# A nanobody against an XRE-family helix-turn-helix domain

A phenylalanine on one of the target's helices marks this site, along with nearby hydrophobic side chains and several lysines and acidic residues. The target is the XRE-family HTH domain of a DNA-binding transcriptional regulator from Caminicella sporogenes, and the binder is a 126-residue nanobody. All structures and binding outcomes here were computed, and none was checked by experiment.

Target sequence: MNINLKTLRLAGKISIKDMAKLLNISPITYSRKENGKYPFTQYEINKIIDFFEKPYEKIFNTQRHETKQEDINKLA

Starting nanobody: QVQLVESGGGLVQAGGSLRLSCAASGRLDSDAVIGWFRQAPGKEREIVGAISWAEGITYYADSVRGRVTISRDYAQNTVYLQMNSLKPEDTAVYYCAALNKLTLRAMMEESQYKYWGQGTQVTVSS

In silico complex, binder last:
Amino acid sequence: MNINLKTLRLAGKISIKDMAKLLNISPITYSRKENGKYPFTQYEINKIIDFFEKPYEKIFNTQRHETKQEDINKLA
Amino acid sequence: QVQLVESGGGLVQAGGSLRLSCAASGRLDSDAVIGWFRQAPGKEREIVGAISWAEGITYYADSVRGRVTISRDYAQNTVYLQMNSLKPEDTAVYYCAALNKLTLRAMMEESQYKYWGQGTQVTVSS
């Protein structure tokens, strides 16, 4: 699961459908990629980085046991 | 450099409808965002809504949700704000604004917009 990506999307009140529009993919495909069932392409990664204005490691870091405070600070 | 010109403002009776246009001169990038803002007398300017140029992702402020629709005409390089069920409190100067970078902040935050039109007056009489 791409937990940082999901957290950023929900904090911004961005729907799965809107993310799918951003990436030009189906909502089902976006959901599977956000949940870690499929990898994002490099094109999709770049679009996500630009949209959220965060570096790759702040969006796609899946280490859930890192401090929540650090994740919250990076998201703000 | 993008220049924006609003049109379509005027006097309309409460309950009526009005469509505002925002014509862009210059190229809107595929990642452009166009926002609609309004400023009522004595109030701070507020977002009405926004649309991403290529993707058609829309955002609407709660104060207007259900009464407005933002659309674009790609061929005419123009974004529209359709307002229905107009109320006297909708009286304001309406602005369109643009940024040539699609970001979450651009969809939601006035401070992100770099190019602004001069505004068009909408007056809703009771």

Numbering runs sequentially along each chain, without an antibody scheme. Each mutant was made from, and compared with, the parent sequence, meaning the best nanobody up to that point.

## CDR3 and the patch around the target's Phe51

The first mutant was L104D/R105L/M108L. In CDR3, Leu104 lay against the target's Gly12, Ile14, Phe51 and Phe52, with a backbone-to-backbone hydrogen bond to Phe51. Arg105 formed a salt bridge with the target's Glu53, and Met108 grazed its Gly12. Predicted binding was sharply reduced, and the mutant could not be placed reliably. Putting a carboxylate on a hydrophobic patch while removing a salt bridge was probably costly, although the mutations were not separated.

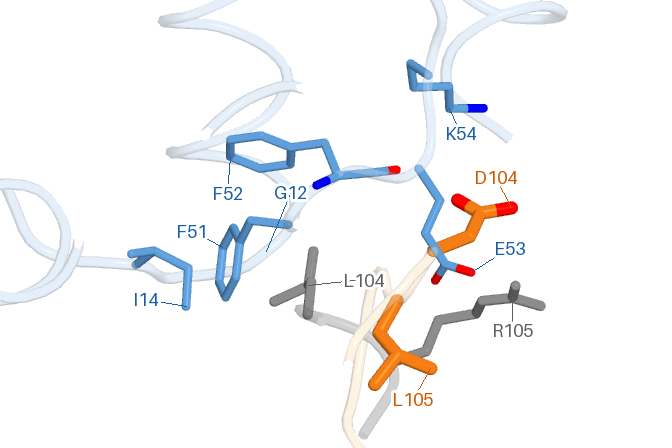
L104D and R105L overlaid on the parent pose near the target's Ile14, Phe51, Phe52 and Glu53, with old side chains gray, new ones orange and target residues blue. Dashes in these pictures mark polar contacts in a single prediction; the text follows the consensus of the predictions, so the two can differ.

I57V/L102I/L104G changed Leu104 and two other hydrophobic residues. Ile57 in CDR2 rested on the target's Asp18, Lys21 and Leu22, and Leu102 on its Leu22 and Phe51. This mutant ranked far worse, with no dependable binding geometry. Glycine has no side chain and valine is shorter than isoleucine, so lost nonpolar surface is a plausible cause.

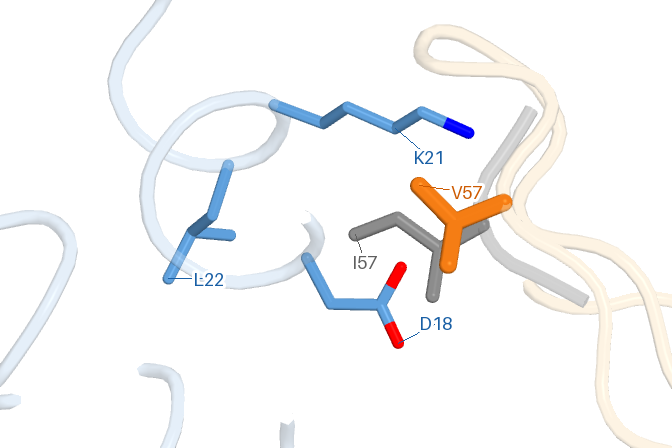
I57V overlaid on the parent pose beside the target's Asp18, Lys21 and Leu22.

## CDR2 beside the target's Lys21 and Leu22

E55I/M108Q replaced Glu55, which touched the target's Lys21 and paired with its Lys47, and Met108, which only brushed its Gly12. The modelled interface improved, and this became the parent sequence. Ile55 settled against the target's Leu22, while Gln108 found no lasting partner. The binder's Thr58 gained hydrogen bonding to the target's Asp18, and its Asp62 a salt bridge to Lys13. Meanwhile, Ile57 let go of the target's Lys21, and Leu102 of its Leu22. The new hydrophobic and polar contacts may together have outweighed these losses and the missing Lys47 salt bridge.

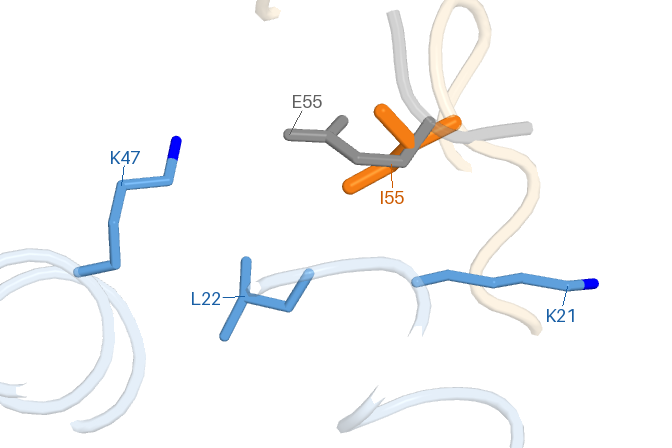
E55I with the target's Lys21, Leu22 and Lys47.

In I57L/L102K/A106V, the outgoing Ile57 contacted the target's Asp18 and Leu22, Leu102 contacted its Phe51, and Ala106 had no regular partner. The mutant ranked much worse and had no credible pose. A charged lysine in place of the leucine beside Phe51 is one suspect, but the other mutations may have contributed.

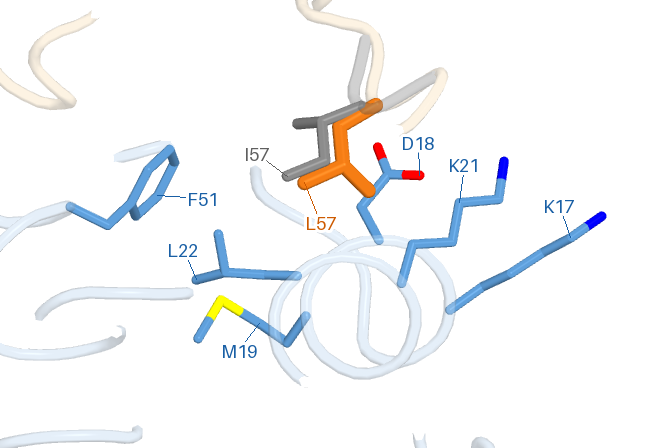
I57L overlaid on the parent pose among the target's Asp18, Lys21, Leu22 and Phe51.

D31N/G56E/Q112E altered all three CDRs. Only Gly56 had engaged the target, through a backbone hydrogen bond to its Lys21. The combination was expected to enhance affinity and was carried forward. Glu56 kept that bond, Asn31 and Glu112 made no persistent contact, and the binder's Thr58 lost its side-chain hydrogen bond to the target's Asp18. The contacts did not explain the gain.

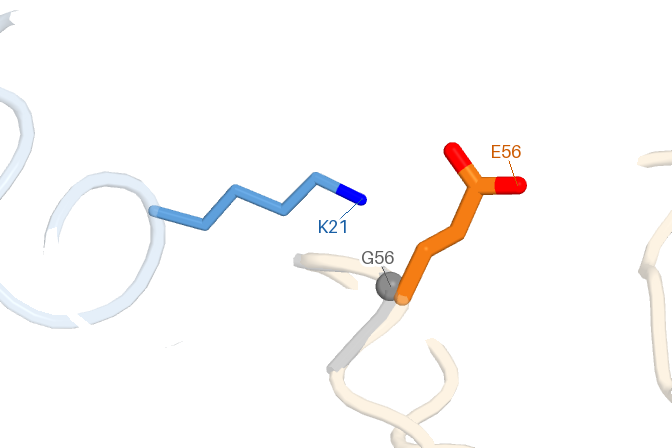
G56E next to the target's Lys21.

I55L exchanged the isoleucine on the target's Leu22 for its isomer. Predicted binding was essentially unchanged, so Ile55 stayed. Leucine reached the same residue, suggesting that the exact branching mattered little at this size.

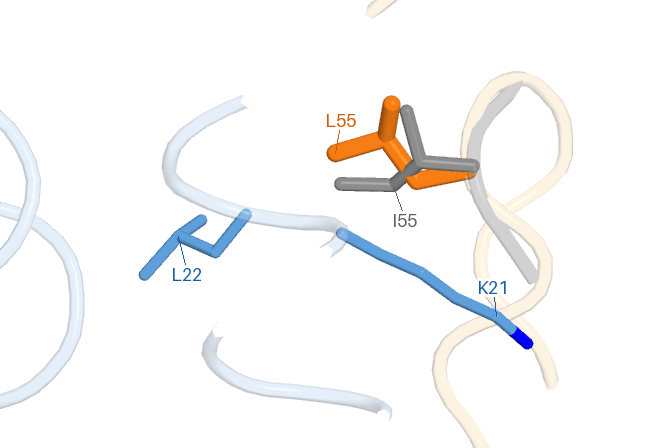
I55L with the target's Lys21 and Leu22.

## Along the CDR3 loop

L104F put an aromatic ring in place of the leucine, which in this parent touched the target's Ile14, Phe51 and Phe52. The mutant ranked about level and was not adopted. Phe104 kept the backbone bond to Phe51 and lay against the target's Gly12, Ile14 and Phe51. In this background the ring seemed to fit without adding anything.

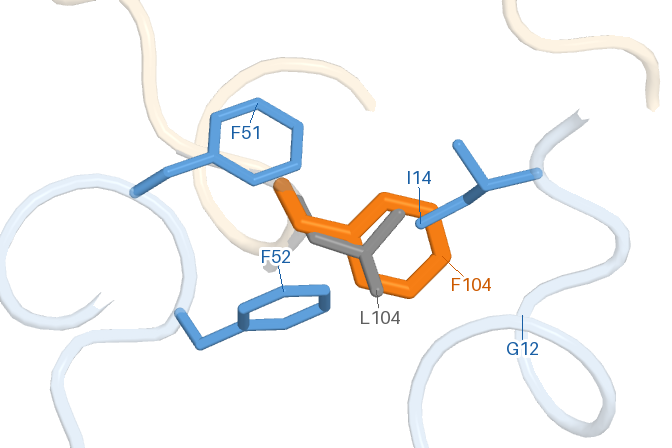
L104F among the target's Gly12, Ile14, Phe51 and Phe52.

L99V shortened a residue near the start of CDR3 that had no stable contact with the target. Predicted binding was improved, and the mutant became the parent sequence. Val99 also stayed clear of the target, but the binder's Gln108 gained a hydrogen bond to the backbone of the target's Gly12. Hydrogen bonds from the Thr58 backbone to the target's Asp18 and from Thr103 to its Glu53 disappeared. The effect was presumably indirect, perhaps through the way the loop was supported.

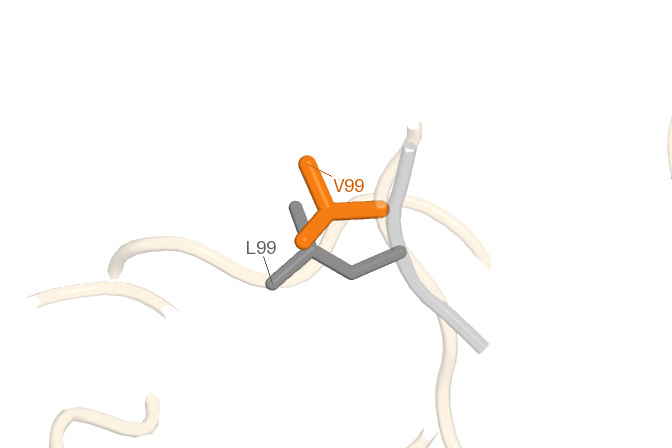
L99V, with no target residue near enough to be drawn.

E56D/T103F changed Glu56, whose backbone bonded to the target's Lys21, and Thr103, which leaned on its Glu53. The modelled interface deteriorated severely, leaving no trustworthy pose. A bulky ring may have fitted poorly beside the acidic Glu53, though Asp56 could not be ruled out.

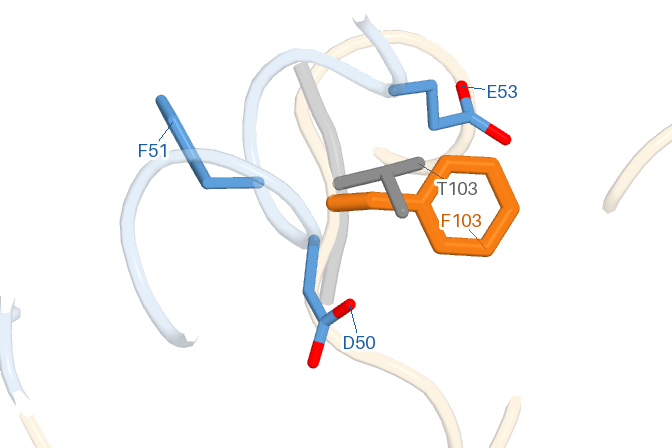
T103F near the target's Asp50, Phe51 and Glu53.

## The tip of CDR2 and its neighbours

I55Y/E56G/L102F replaced Ile55 on the target's Leu22, Glu56 at its Lys21 and Leu102 on its Phe51. These mutations were expected to reduce affinity. Tyr55 still met Leu22 and added a hydrogen bond to the target's Lys47, Phe102 reached both Leu22 and Phe51, and Gly56 only skimmed Lys21. The added contacts brought no net benefit, possibly because two rings crowded the area around Leu22.

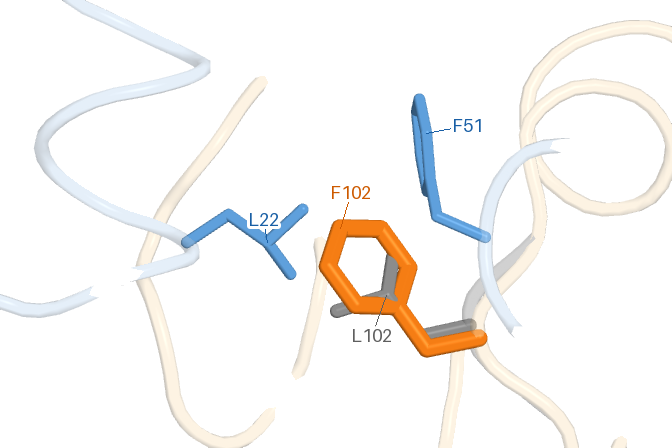
L102F with the target's Leu22 and Phe51.

E56G alone restored the starting glycine at the position whose backbone bonded to the target's Lys21. Predicted binding held steady, and the parent sequence kept Glu56. The bond survived, as it needs no side chain. This suggested that the glutamate contributed little, and that the previous mutant's decline involved its aromatic residues.

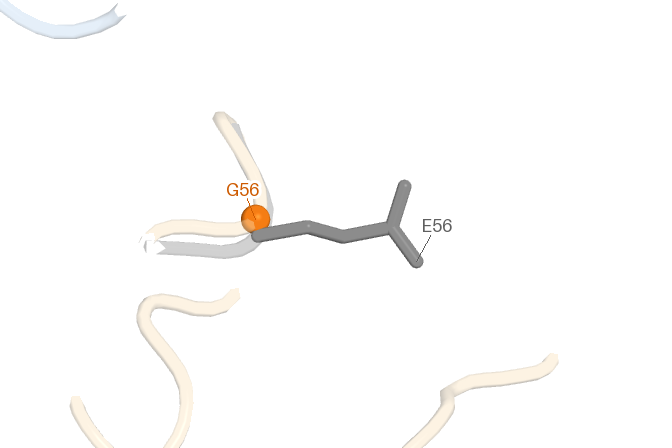
E56G, with no target residue within drawing range.

I55V/I57T shrank both CDR2 isoleucines, which shared the target's Leu22, with Ile57 also touching its Asp18. The mutant ranked worse. Val55 made only glancing contact with the target's Lys21 and Leu22. Thr57 stayed against Asp18 and hydrogen-bonded to its backbone, but left Leu22. The new bond apparently could not make up for the thinner hydrophobic cover.

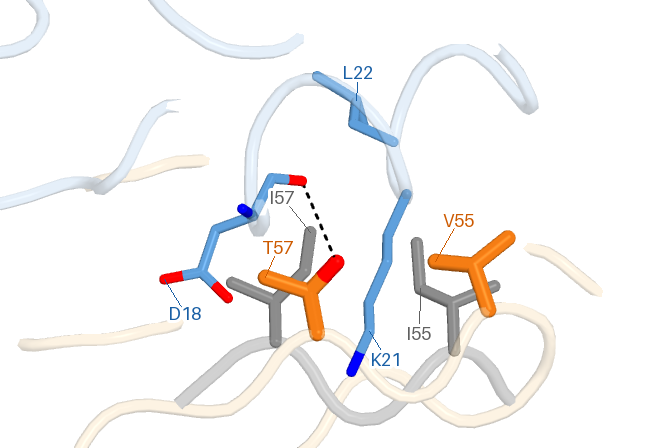
I55V and I57T with the target's Asp18, Lys21 and Leu22.

E56S/V99P paired a mutation at the backbone contact with the target's Lys21 and another at Val99, which lay away from the target. Predicted binding fell steeply. Ser56 retained the bond, Pro99 made no consistent contact, and the binder's Thr103 regained a hydrogen bond to the target's Glu53. Since position 56 had tolerated glycine, proline was the likelier cause, perhaps by constraining the CDR3 backbone.

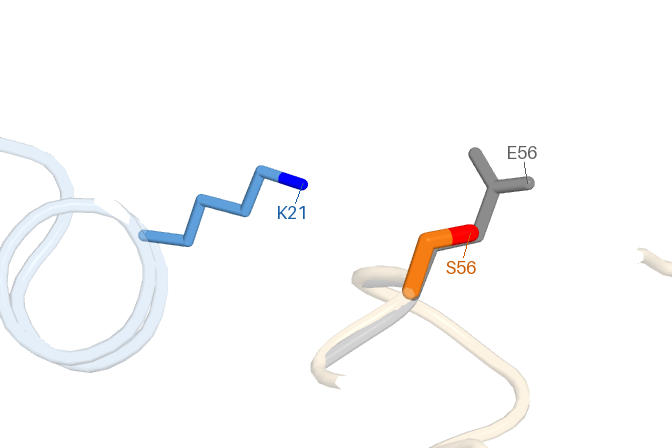
E56S beside the target's Lys21.

## Hydrophobic and charged contacts across both loops

Y59F/L102K/R105K altered Tyr59, which had no settled contact, Leu102 on the target's Phe51, and Arg105, the partner of its Glu53. The modelled interface deteriorated greatly. Lys102 sat near the target's Lys47, bringing positive charges together, and Lys105 hardly reached Glu53. Phe59 picked up the target's Lys13, Met107 its Phe51, and the Thr58 backbone its Asp18. Repulsion and the lost salt bridge probably outweighed these additions.

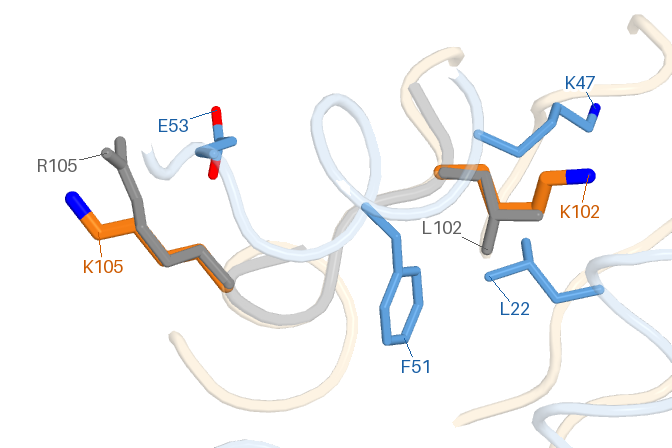
L102K and R105K with the target's Leu22, Lys47, Phe51 and Glu53.

I57V/T103I/L104I replaced Ile57 on the target's Asp18 and Leu22, Thr103 on its Glu53, and Leu104 on its Gly12, Ile14, Phe51 and Phe52. The mutant ranked far below the parent sequence and could not be positioned with confidence. All three new residues were hydrophobic, so shape may have mattered. Isoleucine branches closer to the backbone than leucine and might have fitted poorly at 104, but that mutation was not isolated.

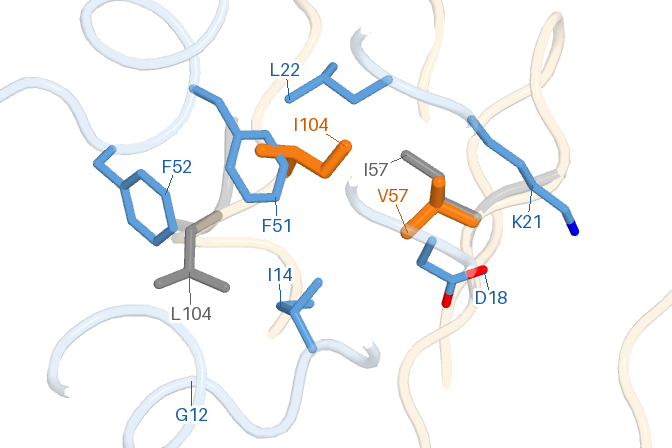
L104I and I57V overlaid on the parent pose near the target's Ile14, Asp18, Leu22, Phe51 and Phe52.

L104F was then made in the parent carrying Val99, where Leu104 touched the target's Gly12, Ile14, Phe51 and Phe52. It was expected to reduce affinity substantially. Phe104 kept all those partners and the backbone bond, so the contacts offered no explanation. The same mutation had been neutral with Leu99, which may mean that tolerance for the ring depended on the rest of the loop.

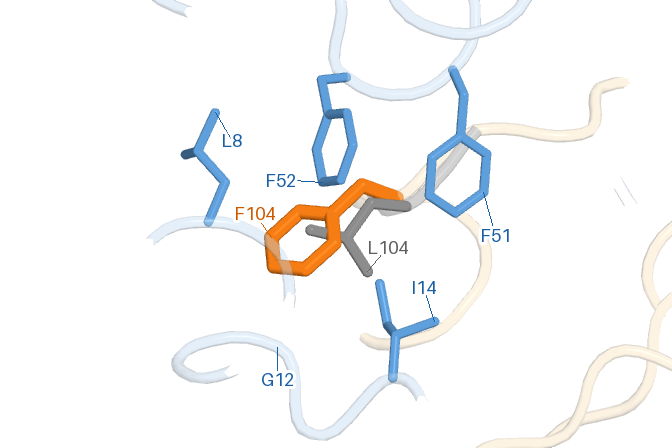
L104F with the target's Leu8, Gly12, Ile14, Phe51 and Phe52.

E56K/L104G reversed the charge at the position bonded to the target's Lys21 and removed the leucine side chain from the patch around its Phe51. Predicted binding was greatly reduced. Both backbone hydrogen bonds persisted, but Gly104 lost all the leucine's packing and the nanobody shifted. The bond to Phe51 seemed insufficient without a side chain to fill the patch, although Lys56 may also have hurt.

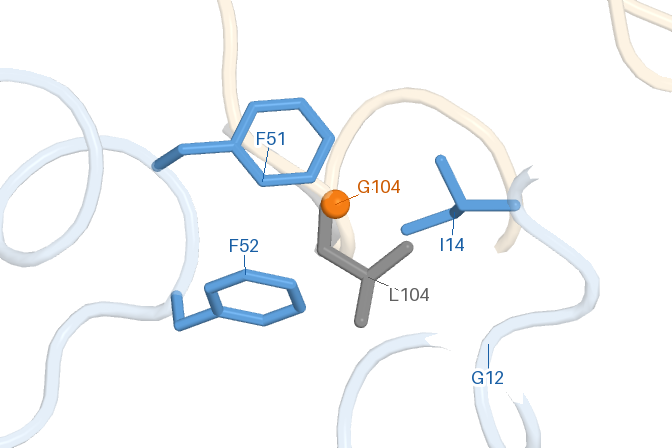
L104G with the target's Gly12, Ile14, Phe51 and Phe52.

I57V/L102N/L104P changed Ile57 at the target's Asp18 and Leu22, along with both leucines touching its Phe51. It ranked much worse, and no convincing complex emerged. Asparagine is polar and proline has no backbone NH to donate, so both the packing and the backbone bond at Phe51 may have suffered.

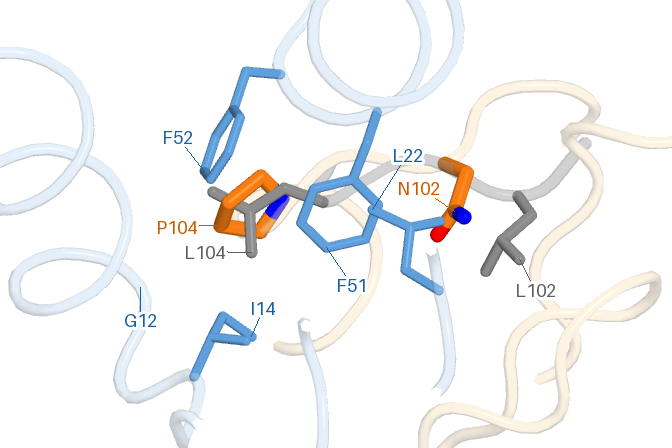
L104P and L102N overlaid on the parent pose near the target's Ile14, Leu22, Phe51 and Phe52.

I57R placed a long, positive side chain where isoleucine had touched the target's Asp18 and Leu22. The modelled interface deteriorated markedly. Arg57 formed a salt bridge with Asp18 and reached the target's Ile14, but no longer met Leu22. The binder's Ile55 gained contact with the target's Lys21, while Glu56 lost its backbone bond to that residue. As with threonine, a polar interaction appeared to be a poor trade for covering Leu22.

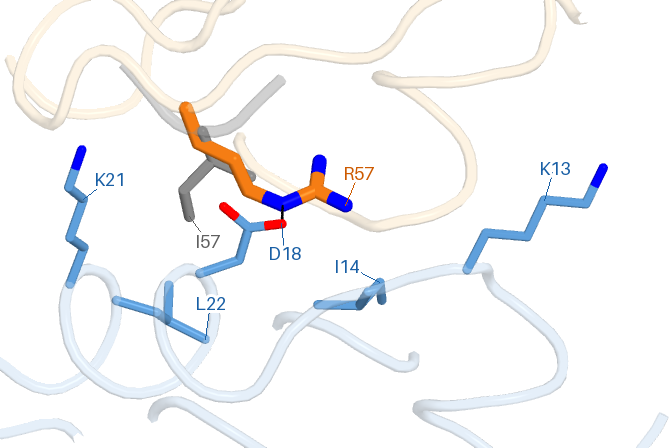
I57R among the target's Lys13, Ile14, Asp18, Lys21 and Leu22.

## The resulting complex

The best design overall carried D31N/E55I/G56E/L99V/M108Q/Q112E. It ranked far better than the starting nanobody, and its interface was predicted with confidence.

Final nanobody: QVQLVESGGGLVQAGGSLRLSCAASGRLDSNAVIGWFRQAPGKEREIVGAISWAIEITYYADSVRGRVTISRDYAQNTVYLQMNSLKPEDTAVYYCAAVNKLTLRAMQEESEYKYWGQGTQVTVSS

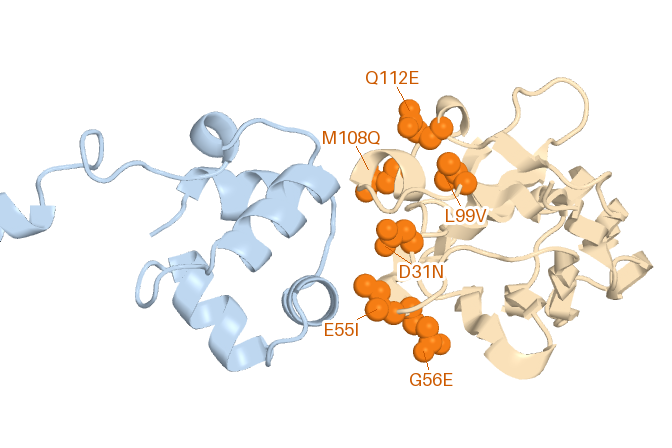
The whole final complex, with the target pale blue, the binder pale orange and side chains that differ from the start shown as orange spheres.

## What this target wants from a binder

The predictions favored hydrophobic side chains of moderate size in two places. In CDR3, Leu104 covered the target's Gly12, Ile14, Phe51 and Phe52 and bonded to the Phe51 backbone, with Leu102 alongside. In CDR2, Ile57 and either isoleucine or leucine at 55 covered the target's Leu22. Position 56 bonded to the target's Lys21 through its backbone and accepted glutamate or glycine.

Polar contacts surrounded this core. The binder's Lys101 and Arg105 formed salt bridges with the target's Glu53, which Thr103 also touched, although the like-charged Glu112 lay nearby. Asp62 paired with the target's Lys13, and Gln108 bonded to the backbone of its Gly12. Away from the target, valine was preferred to leucine at 99.

The predictions disfavored arginine at 57 and, once Val99 was present, phenylalanine at 104. With less certainty, because the mutations came in combinations, they also argued against smaller residues at 55 and 57, polar or charged residues at 102, larger ones at 103, proline at 99, other replacements of Leu104 and loss of Arg105. Extra hydrogen bonds or salt bridges did not rescue the modelled interface when the cover over the target's Leu22 or Phe51 was thinned.